User: The target is VirK protein: MPRLAPAALVATLFCTCALPAWASASLNTRAQVLAALKAGDDVSLSTDLSRCTPEQGTPPSQTRGGRHIDAYRITEDGTAAFSGSHFTVANDGKPIQQFMRYQLGADGSVRFTTYMYDLPGLQQRGPMLAYQCAINQGIRFHAD

The starting minibinder is: DDALLDELSRKDDFVELDPPPPPISYAQFRDAMATIAAVQLRRAGSDDPALFRRMLARMMRETRAPYDRRFGQ

This is the structural model for those sequences.
Amino acid sequence: MPRLAPAALVATLFCTCALPAWASASLNTRAQVLAALKAGDDVSLSTDLSRCTPEQGTPPSQTRGGRHIDAYRITEDGTAAFSGSHFTVANDGKPIQQFMRYQLGADGSVRFTTYMYDLPGLQQRGPMLAYQCAINQGIRFHAD
Amino acid sequence: DDALLDELSRKDDFVELDPPPPPISYAQFRDAMATIAAVQLRRAGSDDPALFRRMLARMMRETRAPYDRRFGQ
């Protein structure tokens, strides 16, 4: 006797709960950060300067921020360098352009340096500010 | 033109300076934003006044909540 199997529309237990392939992943070591950058992955960072150590002459800061890493360079000593800038309004209401530089050292340290310039004339606004951070100490990295 | 405005409006980073600022007026904030718009358009090779007014209008619409949070409280 032929037996017709019912149409098994198998909506298995595992159907749509999987995380998207593009979900953000923490990068917790220099090796993970460099591997992601070298693979061309979409890497971003977040900054919390309250968890960094100001260098001499730099006041402490509570500033938080973040950015996408568009380009990077490996210097001869193995430092991974990346930078950025943005336009913003300073605390006194004046327009500025701020430049940021990040230097990820071989030991997982991250030196954050920043310069501010008044607009439109690009007069430097105050001194360079510098903070000693590290992976998961003031700076966190994510692959998306 | 809309593609250029979209690119120039992208925000990559926000670094809030310490200490918290004294209040500034919305007019002062708008003047600062106008300077920023002009600088960005000039660097992109535009001196078109209509594009400037459109960019400034977009920027002011998009920055209302940030302004209220930081300066207008």

Advisor: All structures and binding outcomes here are computed predictions, with no experimental measurement behind them.

User: What do the binder substitutions E16D and A32G do?

Advisor: Loop residue E16 grazes target T63 and R64, while A32, in helix 2, rests against target V89 and P95. The design is predicted to bind far worse, so the start remains the running best. No reliable pose emerges; glycine may cost both packing and helix stability.

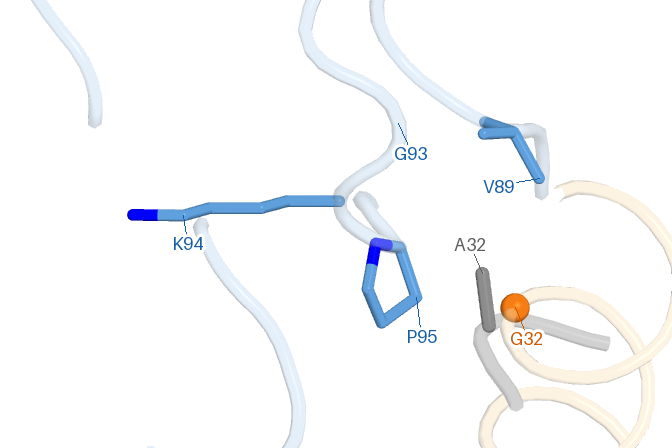
A32G is shown near target V89 and P95, with the old side chain gray, the new one orange and target residues blue. Throughout, dashed lines are the polar contacts of just the one model drawn; the description keeps to bonds found in a majority of the models.

User: And D13V with Q40M?

Advisor: D13, in the loop, brushes target G65 and G66; Q40, in helix 2, lies against target F87. The modelled interface improves, making this the running best. V13 has no stable contact, while M40 still meets target F87. Methionine probably suits that aromatic ring better than a polar amide, though neither substitution is tested alone.

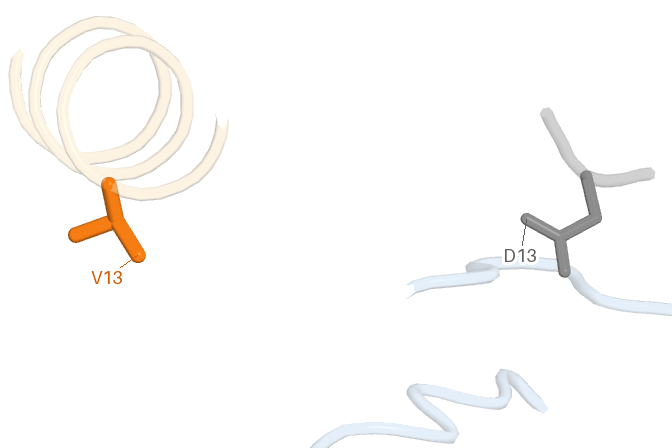
D13V is shown with the old binder laid onto the new pose and no target residue close enough to draw.

User: What about P21G and D31R?

Advisor: Loop residue P21 leans on target N91; D31, in helix 2, has no consistent partner. This design is superior by the score, and both substitutions carry forward. G21 only skims target N91 and R31 makes no lasting contact, so the contacts leave the gain unexplained.

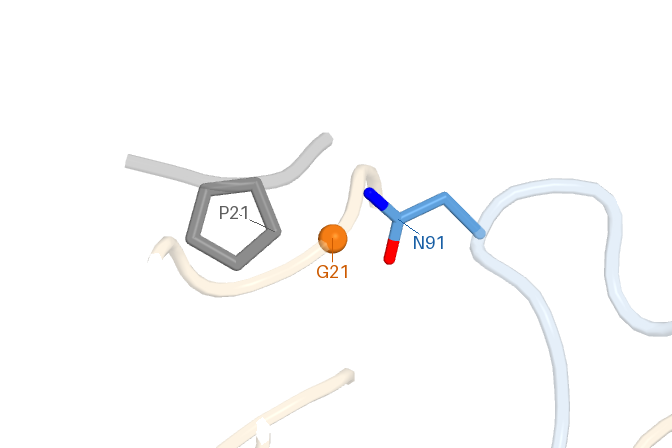
P21G is shown beside target N91.

User: How do D12W and V15H fare?

Advisor: In the running best, D12 of helix 1 shares a backbone hydrogen bond with target F87, and loop residue V15 grazes target T88. Predicted binding is about unchanged, so neither is kept. W12 packs against target F87 and H15 hydrogen-bonds to target H86, but binder F14 loses its backbone bonds, perhaps offsetting those gains.

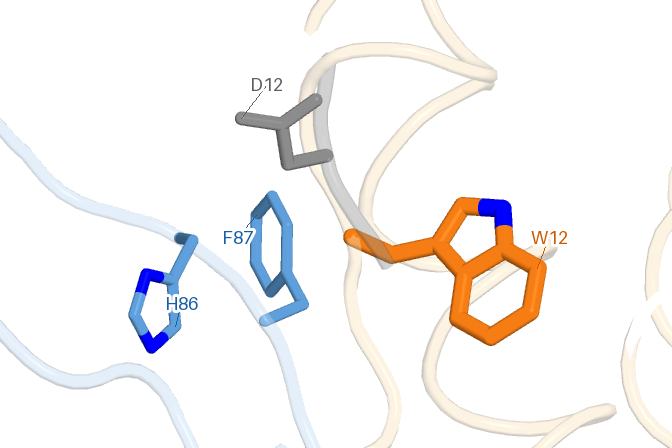
D12W is shown with target H86 and F87.

User: What happens with P22S and M33H?

Advisor: P22, in the loop, lightly touches target N91, as M33, in helix 2, does target V89. The modelled interface deteriorates sharply, and the pair is dropped. Both light contacts persist, but binder F14 loses its backbone bond to target F87, and binder R70 and F71 lose contacts with target V89, suggesting an indirect disturbance.

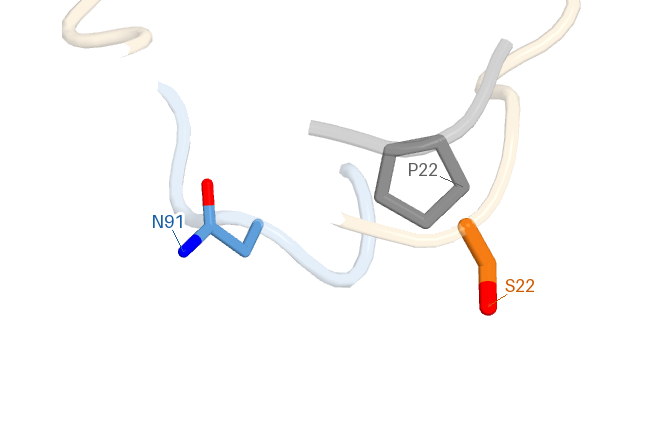
P22S is shown beside target N91.

User: And I24Y with I36F?

Advisor: Loop residue I24 sits against target G93; I36, in helix 2, meets target F87 and P95. The design is far inferior by the score and is set aside. It has no dependable pose, possibly because aromatic rings crowd these sites.

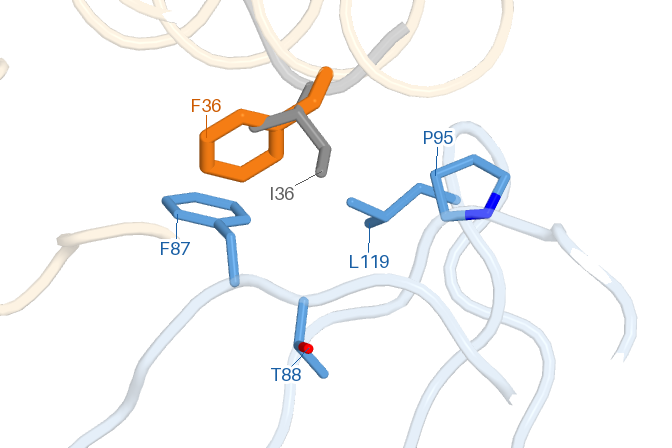
I36F is overlaid on the earlier pose, near target F87, T88, P95 and L119.

User: What about D12H and D18E?

Advisor: D12 has its backbone bond to target F87, and loop residue D18 brushes target Q62 and T63. This design is predicted to bind better and becomes the running best. H12 keeps the bond and adds packing against target F87, while E18 grazes target T63 and N91. Binder L17, I36 and V39 also gain packing. A closer fit around target F87 may help, though the credit cannot be divided.

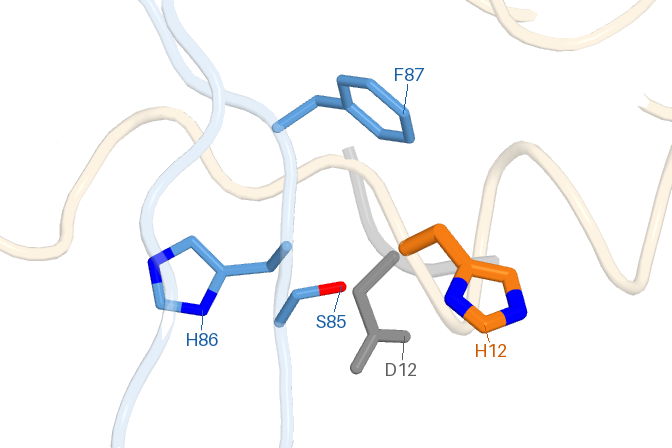
D12H is shown with target S85, H86 and F87.

User: How about A32M and R43Q?

Advisor: A32 nestles against target V89 and P95; R43, also in helix 2, lies against target F87 and hydrogen-bonds to target Q97. Predicted binding is much worse, so the running best stands. No trustworthy pose appears. Methionine may overfill the alanine's space, and glutamine lacks arginine's reach.

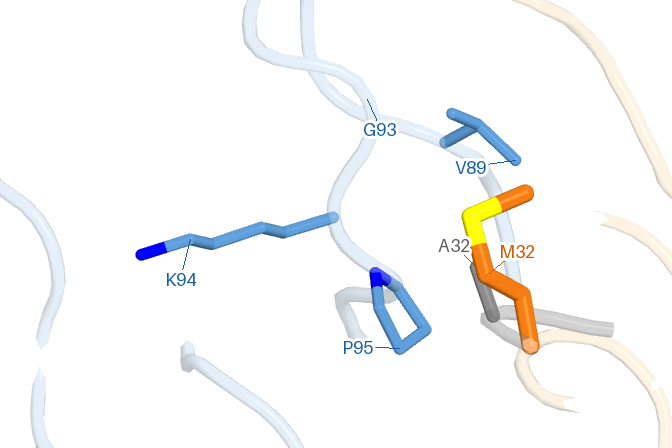
A32M is shown near target V89 and P95.

User: And L17Q with I24T?

Advisor: In the loop, L17 rests on target H86 and I24 on target G93. The modelled interface deteriorates greatly, and neither is retained. The pose is uncertain; polar replacements plausibly weaken the loop's hydrophobic packing.

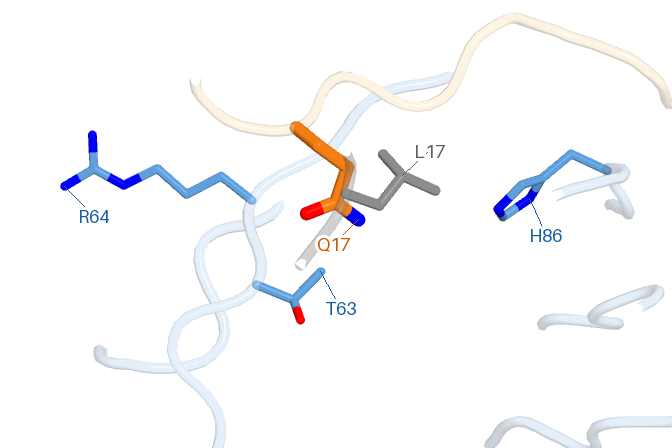
L17Q is shown with target T63, R64 and H86.

User: What do F14L and M40E do?

Advisor: Loop residue F14 packs against target H86 and bonds through its backbone to target F87 and T88; M40 touches target F87. The design is inferior by the score and is not kept. L14 has no stable contact, and binder H12 loses its backbone bond. E40 still reaches target F87, although a carboxylate probably suits that ring poorly.

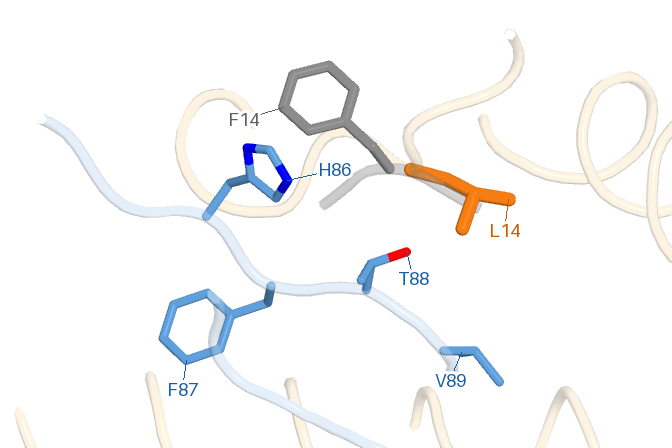
F14L is shown along target H86, F87, T88 and V89.

User: What about V39L and R70H?

Advisor: V39, in helix 2, contacts target F87 and P120. R70, in helix 3, hydrogen-bonds to target N91 and the backbone of target V89. This design is predicted to bind far worse and is discarded. L39 meets target L119 instead, and H70 keeps only the bond to target N91, perhaps being too short to bridge both partners.

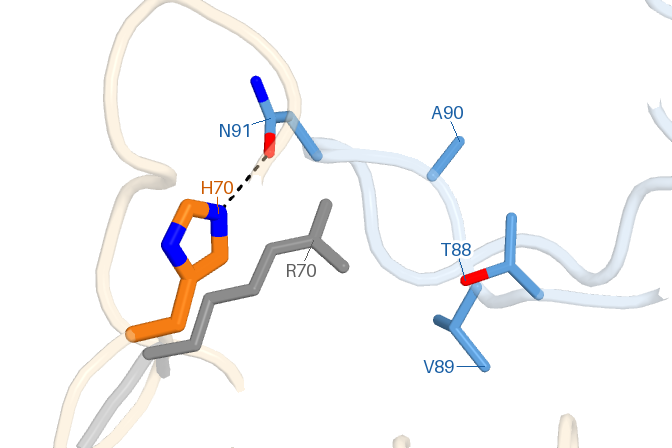
R70H is shown near target V89 and N91.

User: And V13D with I24Y?

Advisor: V13 skims target F87, and I24 rests on target G93. By the score, the design is far inferior, leaving the running best in place. The pose shifts: Y24 adds packing against target V89, and D13 takes up a backbone bond to target F87 while binder H12 and F14 lose theirs. The altered backbone pairing is probably a poor trade.

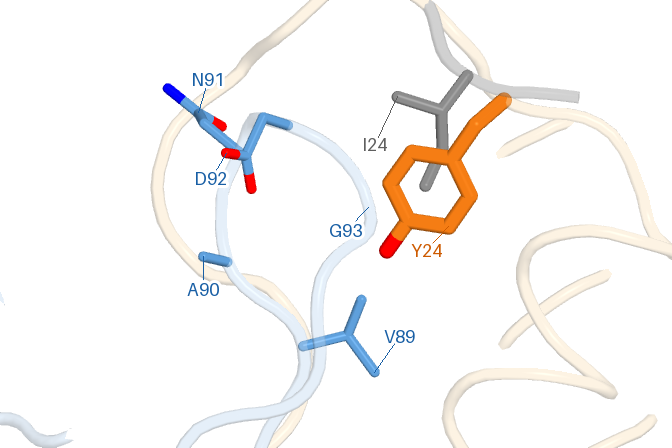
I24Y is shown near target V89, N91 and G93.

User: How do L17N and F52D fare?

Advisor: L17 leans on target H86; F52, in helix 3, has no regular target contact. The modelled interface deteriorates severely, so both are dropped. In a shifted pose, N17 merely grazes target T63, D52 has no lasting partner, and binder H12 and F14 lose their bonds to target F87. The loop may lose an anchor, and aspartate could unsettle the binder's own fold.

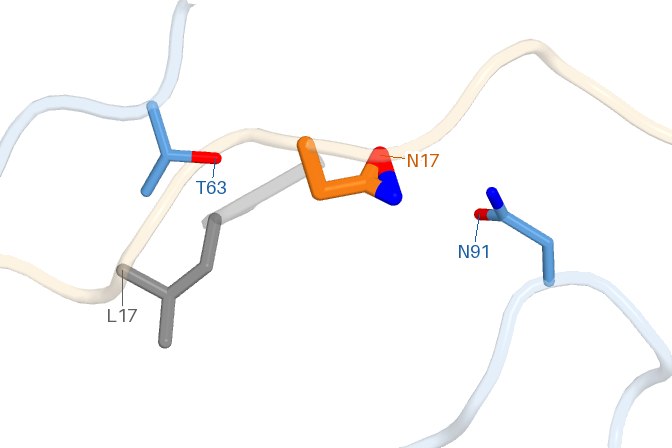
L17N is shown near target T63 and N91, with the old binder laid onto the new pose.

User: What happens with P22H and I36W?

Advisor: P22 now packs against target N91, and I36 against target F87, T88 and P95. Binding is predicted to be much worse, and neither carries forward. No reliable pose forms; tryptophan, like phenylalanine, may be too bulky at position 36.

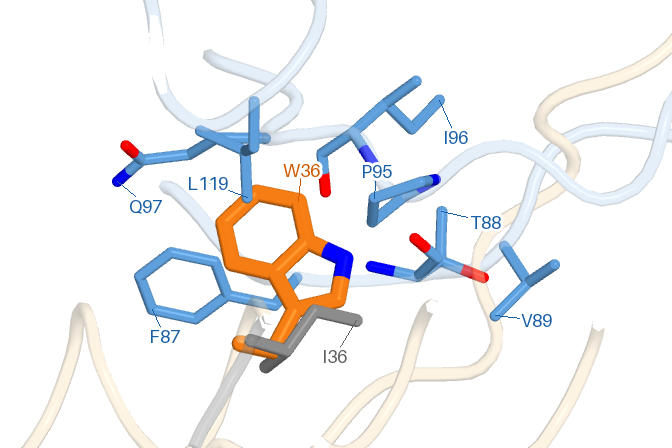
I36W is overlaid on the earlier pose, near target F87, T88 and P95.

User: And V15L with P19A?

Advisor: V15 brushes target T88; P19, also in the loop, has no consistent contact. The modelled interface deteriorates, so the running best holds. L15 still brushes target T88 and A19 grazes target N91, but binder L17, P22 and V39 lose packing. Removing proline might loosen the loop.

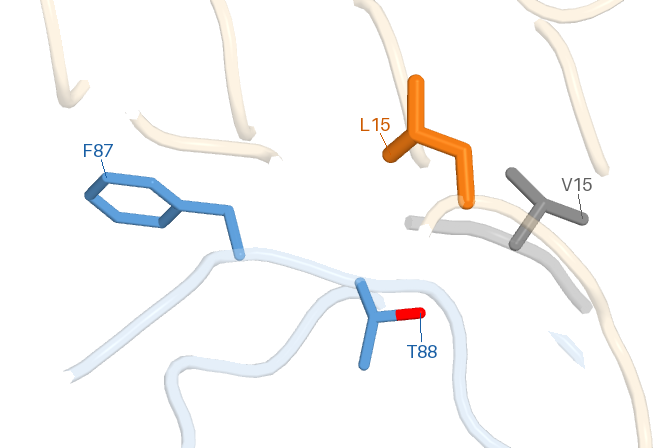
V15L is shown with target F87 and T88.

User: What about F14W and A32V?

Advisor: F14 lies along target H86, F87 and T88, and A32 against target V89 and P95. The design is far inferior by the score and is set aside. Its pose is unresolved; either larger side chain could obstruct a close fit.

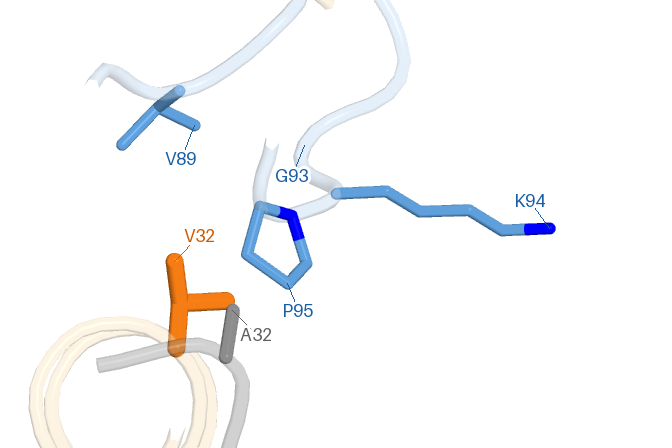
A32V is shown near target V89 and P95.

User: And A32V with M33Y?

Advisor: A32 has those same partners, while M33 skims target V89. Predicted binding is far worse, and the pair is not kept. There is no dependable pose. Glycine, methionine and valine all accompany large losses at position 32, suggesting an alanine-sized space, though none is tested alone.

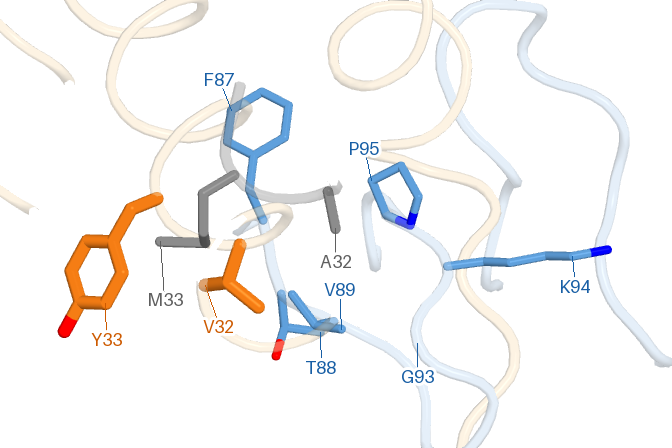
A32V and M33Y are overlaid on the earlier pose, near target F87, V89 and P95.

User: What do F29I and V39K do?

Advisor: In helix 2, F29 covers target V89, and V39 meets target F87 and P120. The modelled interface deteriorates greatly, so neither is retained. No convincing pose emerges. Isoleucine may lack the ring's reach, and lysine would bring charge to a nonpolar patch.

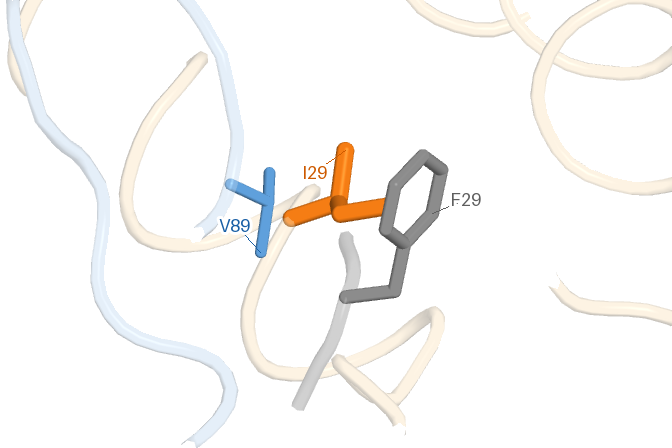
F29I is overlaid on the earlier pose beside target V89.

User: Which design is best overall?

Advisor: It carries D12H, D13V, D18E, P21G, D31R and Q40M, and is predicted to bind far better than the start: DDALLDELSRKHVFVELEPPGPPISYAQFRRAMATIAAVMLRRAGSDDPALFRRMLARMMRETRAPYDRRFGQ

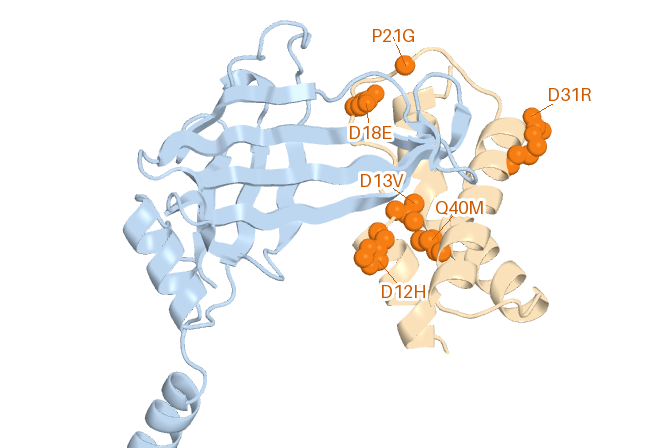
The final complex shows the target in pale blue and the binder in pale orange, with side chains that differ from the start as orange spheres.

User: What does this target want from a binder?

Advisor: The predictions favor backbone pairing with the target strand around F87, supported by nonpolar packing. Binder H12 and F14 supply that pairing and rest against target F87 and H86 respectively. Further along the loop, nonpolar L17, P22 and I24 meet target H86, N91 and G93.

In helix 2, they favor aromatic F29, small A32, branched I36 and V39, and uncharged M40 over target F87, V89, P95 and P120, with binder T35 packing alongside. Long arginines at binder positions 43 and 70 provide hydrogen bonds, while binder Q28 bonds to the backbone of target D92 and binder F71 covers target V89.

Because the substitutions come in pairs, individual preferences remain inferences. The predictions disfavor resizing A32, aromatics at 24 or 36, polar residues at 17, charge at 39 or 40, shortening either interface arginine, and changes that undo the loop's backbone pairing without compensating contacts.